# Mutating a nanobody against an HPt domain-containing protein

Our target is an HPt domain-containing protein from Gammaproteobacteria: MNMARLNMSQIDELKDLMEEAFADLVETYISDCEEKITRLRAAIEASDAPLSAEISHSLKGSSANICAEDLSDLFKAIEDQARLDNLSQMPQPFSDVQDEYQRVKGALQNLL

Our starting nanobody, numbered sequentially, is: EVQLVESGGGLVQAGGSLRLSCVASGIDIDRLLEAWYRQPPGNERDWVATIVLIHTAYADSVKGRFTVSRDNAKNTLYLQMNSLEPEDTATYYCWDMLRRIWGQGTLVTVSS

Co-folded model of the target and the binder:
């Protein structure tokens, strides 16, 4: 079930352009995203604001590139707070990221 | 505001090579999805190549001859064109799929 976690007109256009490589793109995104989310959590727990900003910036970009705009916006919010050295309020925004990522992952897998 | 500017076109003999560049300005690089299209004289624009994250796809007519790549530090997309044929004569455009933005184009003329 696709719960509109992806921009479907853009994802359909992406599928057309990538053809059989679309599955590899999805799998690469999922693997990279899970690794970086793990690293982001560790950086936040260590109060490493520069690293938190760097990792969330990367995840914001790759999520936009896979047409997951809401997830990309959640990473942008973390990036913005990390650049202000404001990591004390991160448990809820990070929980929101984890929830939205699972919905995006499911939606992407359903397109394979 | 995002702008895309192509360069590197010119006149080349068949069998030769050219490297096109597309520089993006006004952009957060992690949000840019880019493709190359070309418009032969008097014809419609045809898709040439796409790069998303680290994955590439190519039109059958250019596979093995053209290579798309990206340098994120310079916000630049490249198209390396080898073994050029007169049929490759066209104005080449870069395209941001998510924002639906075209560059102004760069003319490639391949003489026989």
């Amino acid at each position: 079930m696709n719960m509109a976690r992806l921009n479907m007109s853009q994802i359909d256009e992406l599928k057309d352009l990538m053809e059989e490589a679309f599955a590899d793109l999805v799998e690469t995104y999922i693997s990279d995203c899970e690794e970086k989310i793990t690293r982001l959590r560790a950086a936040i727990e260590a109060s490493d604001a520069p690293l938190s900003a760097e990792i969330s910036h990367s995840l914001k970009g790759s999520s936009a590139n896979i047409c997951a705009e809401d997830l990309s916006d959640l990473f942008k919010a973390i990036e913005d707070q990390a650049r202000l050295d404001n990591l004390s309020q991160m448990p809820q925004p990070f929980s929101d990221v984890q929830d939205e990522y699972q919905r995006v992952k499911g939606a992407l897998q359903n397109l394979l | 505001e995002v702008q895309l500017v192509e360069s590197g076109g010119g006149l080349v003999q068949a069998g030769g090579s050219l490297r096109l560049s597309c520089v993006a300005s006004g952009i957060d690089i992690d949000r840019l999805l880019e493709a190359w299209y070309r418009q032969p004289p008097g014809n419609e624009r045809d898709w040439v190549a796409t790069i998303v994250l680290i994955h590439t796809a190519y039109a059958d007519s250019v596979k093995g001859r053209f290579t798309v790549s990206r340098d994120n530090a310079k916000n630049t997309l490249y198209l390396q064109m080898n073994s050029l044929e007169p049929e490759d004569t066209a104005t080449y455009y870069c395209w941001d799929m998510l924002r639906r933005i075209w560059g102004q184009g760069t003319l490639v003329t391949v003489s026989s």

Nothing here comes from an assay; every structure and every effect on binding is a model's prediction.

## Asp28Phe, Leu33Tyr and Ile54Glu

Our baseline, the best design so far, has no reliable pose, so we cannot say what these residues touch. Adding two aromatics to CDR1 and an acid to CDR2 is predicted to impair binding. The pose stays uncertain.

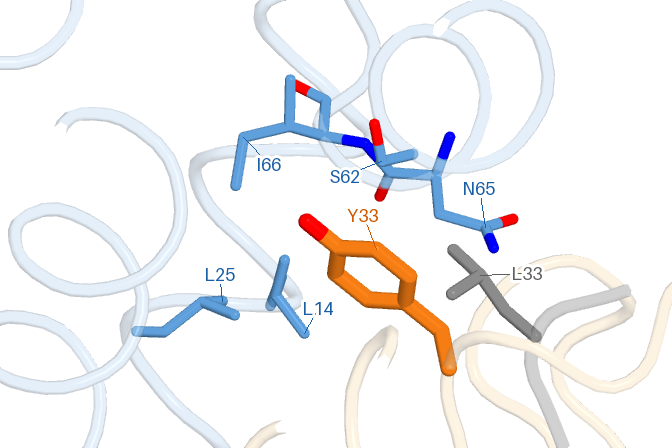
Leu33Tyr near target Leu14, Leu25 and Asn65, with the old side chain gray, the new orange and target residues blue. In every panel, a dashed line is a polar contact in that particular model; the discussion ignores those that don't recur across predictions.

## Asp28Asn, Leu33Ser, Leu53Arg and Ala57Val

Here two leucines turn polar, an acid becomes an amide and an alanine grows. The variant is less likely to bind, by the model, and offers no dependable contacts to explain why.

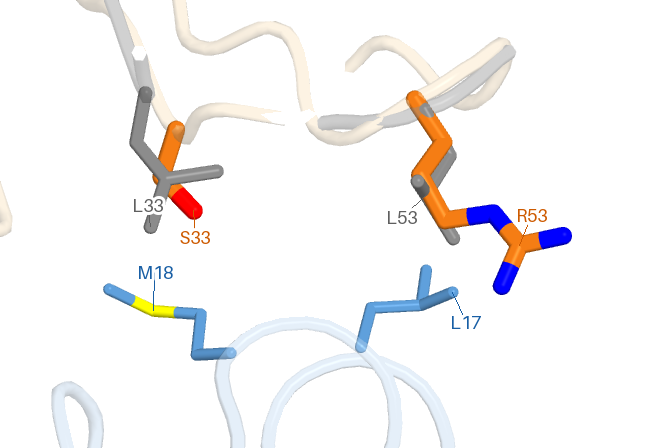
Leu53Arg and Leu33Ser with target Leu17 and Met18, the old binder overlaid on the new pose.

## Asp28Tyr and Asp30Glu

Within CDR1, one aspartate becomes aromatic and another lengthens. This pair is predicted to impair binding, and the placement remains unresolved.

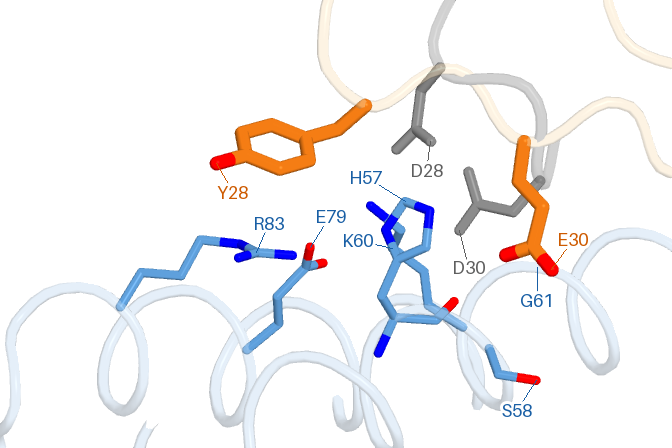
Asp30Glu and Asp28Tyr near target His57, Lys60 and Arg83.

## Arg31Lys, Leu98Arg and Arg100Val

Now CDR3's arginine effectively shifts two places, while CDR1 swaps one base for another. Binding is predicted to suffer, again without a trustworthy pose.

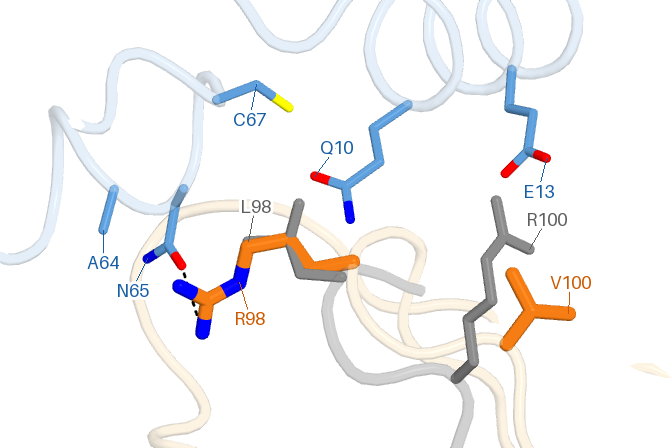
Leu98Arg and Arg100Val near target Gln10, Glu13 and Asn65.

## Asp28Phe, Arg31Lys and Ile54Val

Two earlier CDR1 mutations return, alongside a smaller CDR2 side chain. By the model, this nanobody is less likely to bind, and we have no interface to interpret.

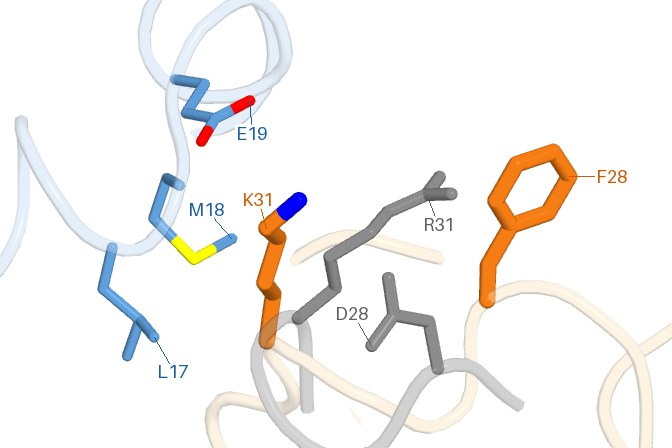
Arg31Lys and Asp28Phe with target Leu17, Met18 and Glu19, the old binder overlaid on the new pose.

## Asp28Leu, Ile54Phe and Arg100Phe

Each loop receives a large hydrophobic residue. Together they are predicted to impair binding, and the extra nonpolar surface settles no pose.

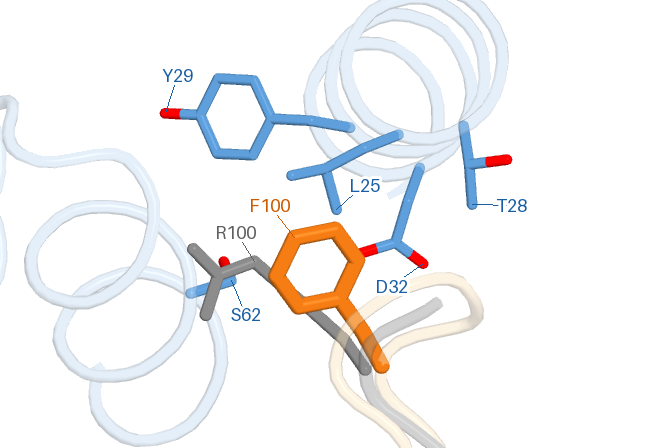
Arg100Phe with target Leu25, Tyr29 and Asp32, the old binder overlaid on the new pose.

## Leu32Gln, Leu53Val, Leu98Trp and Arg100Asp

Three leucines change, and a CDR3 charge reverses. The model finds binding less likely and cannot place the variant firmly, so we keep the starting sequence.

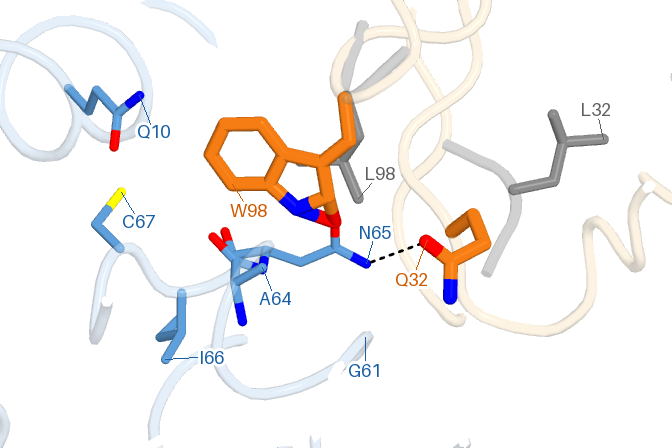
Leu98Trp and Leu32Gln with target Gln10, Ala64 and Asn65, the old binder overlaid on the new pose.

## Leu33Ile and His55Val

Next, beta-branched hydrophobic residues enter CDR1 and CDR2, at positions with no established contacts. This is predicted to improve binding greatly, and both mutations join the baseline.

We now have a pose. Ile33 rests against target Leu14 and Asn65, and Val55 against target Met18, Asp24, Leu25 and Thr28. That largely nonpolar patch plausibly suits valine better than polar histidine, though we cannot divide the credit.

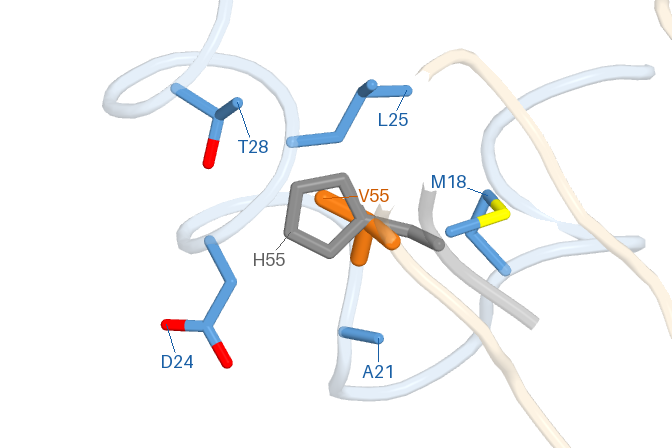
His55Val beside target Met18, Asp24, Leu25 and Thr28.

## Leu53Ile and Arg100Leu

In CDR2, Leu53 touches target Leu25, Tyr29 and Ser62; in CDR3, Arg100 forms a salt bridge with target Glu13. Replacing both is predicted to impair binding severely.

Ile53 keeps the same neighbors, but Leu100 only grazes the glutamate, and the binder's Tyr37 and Thr50 lose contacts with target Leu17. The missing charge pair is one likely cause.

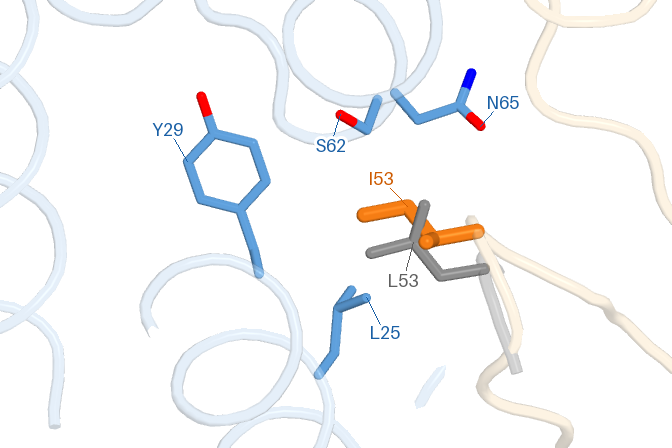
Leu53Ile beside target Leu25, Tyr29 and Ser62.

## Val55Ile and Leu98Tyr

Val55 occupies the patch around target Met18, while Leu98 brushes target Gln10, Ala64 and Asn65. With both enlarged, the nanobody is less likely to bind, by the model.

Ile55 retains valine's partners, and Tyr98 leans on target Gln10, which the binder's Met97 stops touching. Perhaps the ring displaces its neighbor.

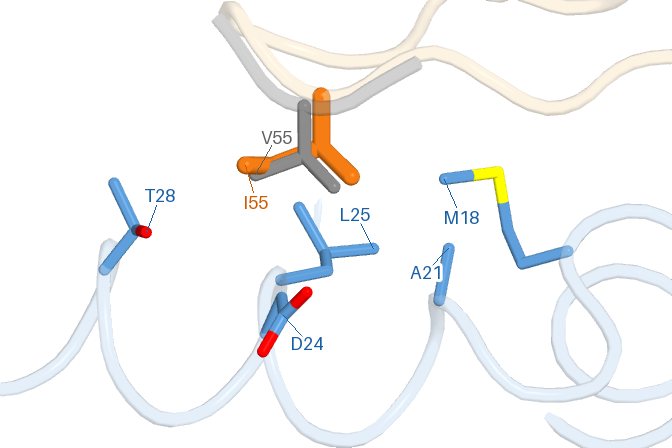
Val55Ile beside target Met18, Asp24, Leu25 and Thr28.

## Ile54Thr and Val55Ser

Both CDR2 residues contact target Thr28, and Val55 also covers target Met18 and Leu25. Giving them hydroxyl side chains is predicted to impair binding sharply. The pose becomes unreliable, probably because small polar groups cover this hydrophobic surface poorly.

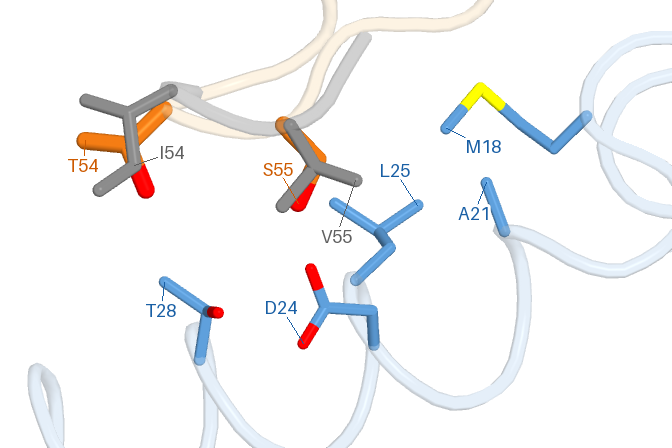
Val55Ser and Ile54Thr near target Met18, Leu25 and Thr28.

## Arg31Leu and Leu53Phe

Arg31 hardly reaches target Asn65, and Leu53 lies against target Leu25, Tyr29 and Ser62. These mutations are predicted to improve binding, so we carry both forward.

Leu31 meets target Lys60, perhaps more comfortably than a like-charged arginine could. Phe53 spans target Thr28, Tyr29, Asp32 and Ser62, and its backbone hydrogen-bonds to target Asn65, as does that of the binder's Asp30. The broader ring may fill this site better.

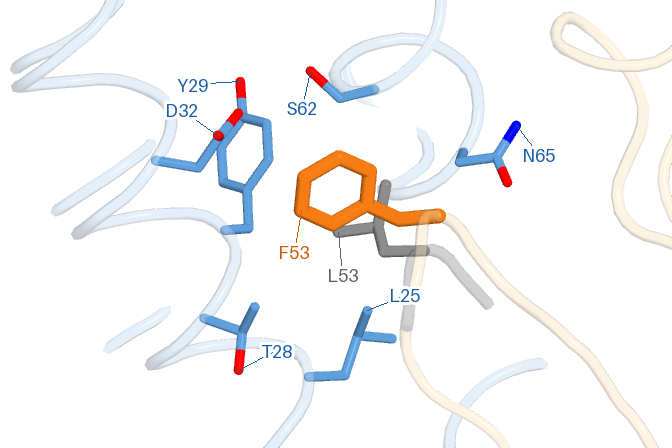
Leu53Phe among target Thr28, Tyr29, Asp32 and Ser62.

## Val52Ser and Phe53Leu

Beside that ring, Val52 touches target Leu14, Met18, Leu25 and Asn65. Making it polar while restoring Leu53 leaves a variant far less likely to bind, by the model.

No reliable pose remains. Since Leu53 supported one earlier, suspicion falls on serine among hydrophobic neighbors.

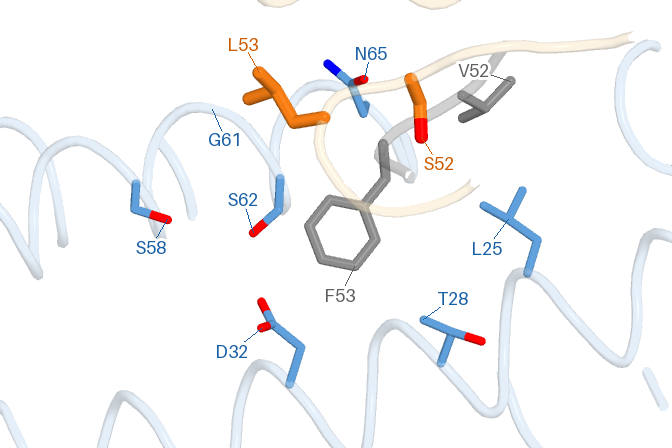
Phe53Leu and Val52Ser near target Leu25, Ser62 and Asn65.

## Thr50Tyr, Val52Phe, Phe53Ile and Arg100Tyr

Thr50 contacts target Leu17 and Met18, Val52 and Phe53 pack nearby, and Arg100 pairs with target Glu13. Changing all four is predicted to impair binding heavily. The model can no longer place the nanobody, perhaps through crowding in CDR2, the lost salt bridge, or both.

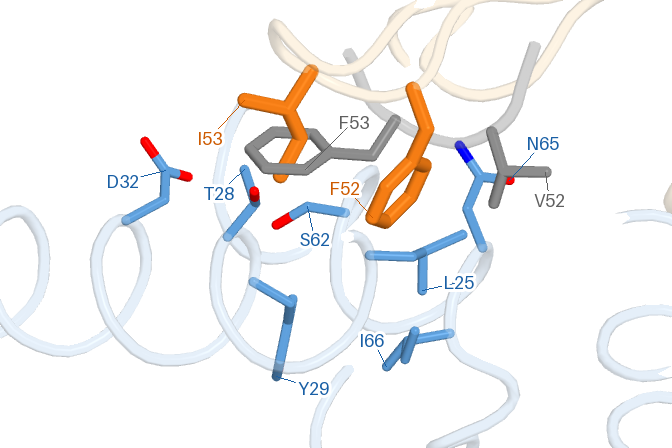
Phe53Ile and Val52Phe near target Leu25, Tyr29 and Asn65.

## Ile33Ser and Thr50Gly

Ile33 sits against target Leu14 and Asn65, and Thr50 against target Leu17 and Met18. Shrinking them makes binding much less likely, by the model.

Ser33 hydrogen-bonds to target Asn65, but the backbones of binder Leu32 and Phe53 stop doing so, and Gly50 makes no lasting contact. The new bonds apparently cannot replace the lost packing.

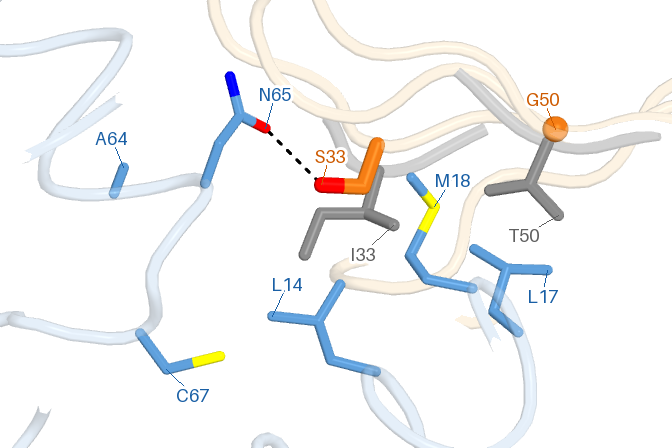
Ile33Ser and Thr50Gly near target Leu14, Leu17 and Asn65.

## Leu32Met, Val52Ala and Met97Leu

Leu32 bonds to target Asn65 through its backbone, Val52 sits by target Leu14, Met18, Leu25 and Asn65, and Met97 touches target Gln10, Glu13 and Leu14. This trio is predicted to improve binding and enters the baseline.

Met32 and Leu97 preserve their predecessors' contacts, while Ala52 touches only target Leu25. The contacts alone do not explain the gain.

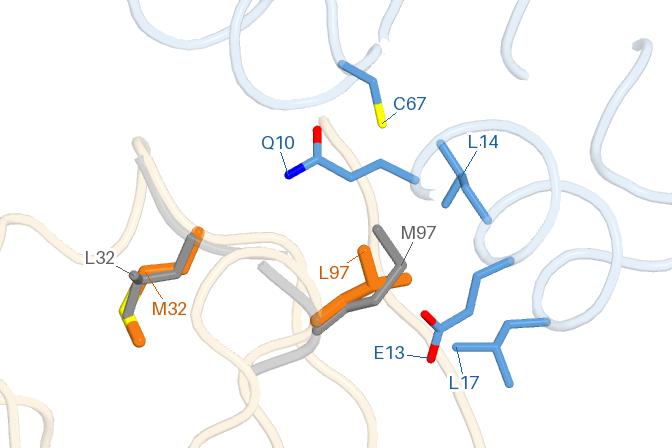
Met97Leu and Leu32Met near target Gln10, Glu13 and Leu14.

## Glu34Leu, Ile54Lys, Val55Ile and Leu98Gln

Glu34 has no steady partner, Ile54 touches target Thr28, Val55 fills its usual patch, and Leu98 meets target Gln10. With these four mutations, the nanobody is more likely to bind, by the model, and we keep them.

Lys54 forms a salt bridge with target Asp32, although target Lys36 is close. Gln98 makes a backbone hydrogen bond to target Gln10 and also bonds to target Ala64's backbone. These polar links may explain the gain, since Leu34 has no steady contact and Ile55 keeps valine's neighbors. Notice that Val55Ile fared differently alongside Leu98Tyr, so its own effect is unresolved.

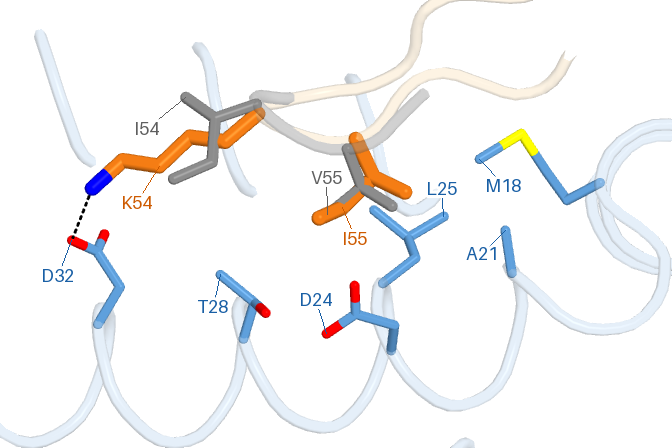
Val55Ile and Ile54Lys near target Met18, Thr28 and Asp32.

## Asp30His and Ala52Leu

Asp30 hydrogen-bonds to target His57 and Asn65, while Ala52 touches target Leu14 and Leu25. The model predicts that this pair greatly impairs binding.

His30 keeps both bonds, and Leu52 adds contact with target Asn65, but the binder's Phe53 loses target Thr28 and Asp32. Extra bulk at 52 may push the ring aside.

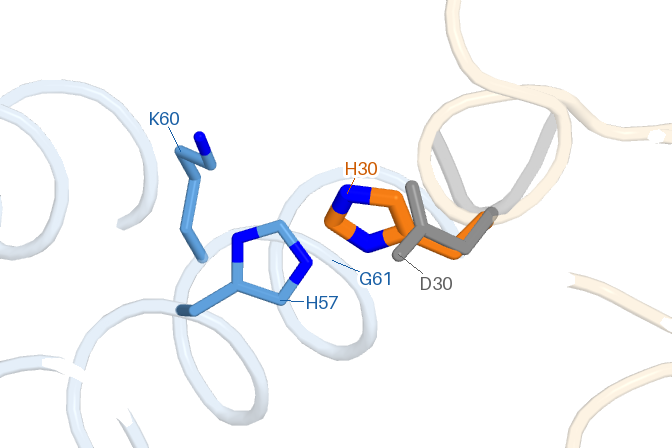
Asp30His beside target His57, Lys60 and Gly61.

## Ile55Leu and Leu97Val

Ile55 covers target Met18, Asp24, Leu25 and Thr28, and Leu97 covers target Gln10, Glu13 and Leu14. Conservative as they look, these swaps leave the variant far less likely to bind, by the model.

Leu55 loses target Thr28, Val97 shifts to target Leu17, and the binder's Asp30 loses both hydrogen bonds. Side-chain shape and reach seem to matter across the interface.

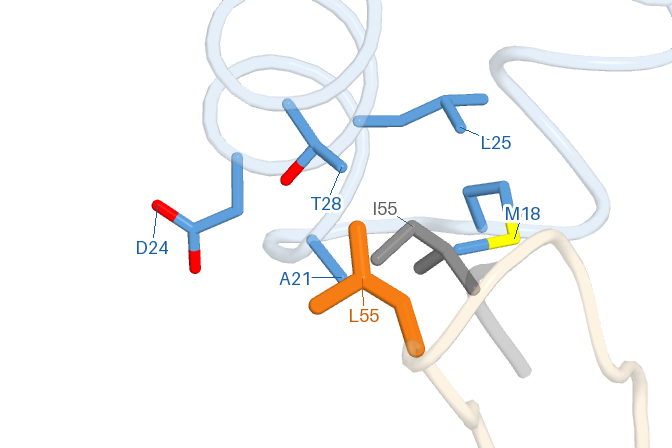
Ile55Leu beside target Met18, Asp24, Leu25 and Thr28.

## What this target wants

The best design is the baseline set by Glu34Leu, Ile54Lys, Val55Ile and Leu98Gln. It has a confidently modelled interface and is far more likely to bind than the start, by the model.

Its sequence is: EVQLVESGGGLVQAGGSLRLSCVASGIDIDLMILAWYRQPPGNERDWVATIAFKITAYADSVKGRFTVSRDNAKNTLYLQMNSLEPEDTATYYCWDLQRRIWGQGTLVTVSS

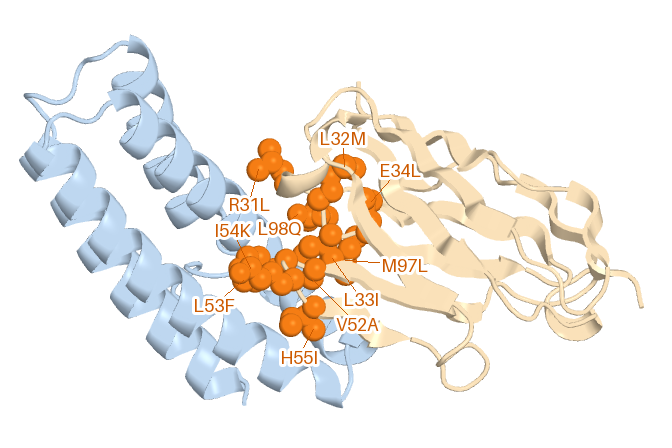
The final complex, target pale blue and binder pale orange, with mutated side chains as orange spheres.

The predictions favor hydrophobic coverage of the target's helices around Leu14, Met18, Leu25 and Tyr29. On the binder, that means isoleucine at 33, a small nonpolar residue at 52, phenylalanine at 53, valine or isoleucine at 55, and leucine or methionine at 97. Leu31 extends the packing to target Lys60 and Ala64.

Around this core, they favor matched polar partners: Asp30 with target His57, Lys54 with target Asp32, Gln98 with target Gln10 and Ala64, and Arg100 with target Glu13. Target Asn65 bonds to the backbones of CDR1 and CDR2 and to framework Arg70, while framework Lys63 pairs with target Glu20.

They argue against serine at binder positions 33, 52 or 55, bulk at 52, altered branching or shortened reach in the 55 and 97 pair, and losing Arg100. Every mutation came with others, so these preferences remain inferences from combinations.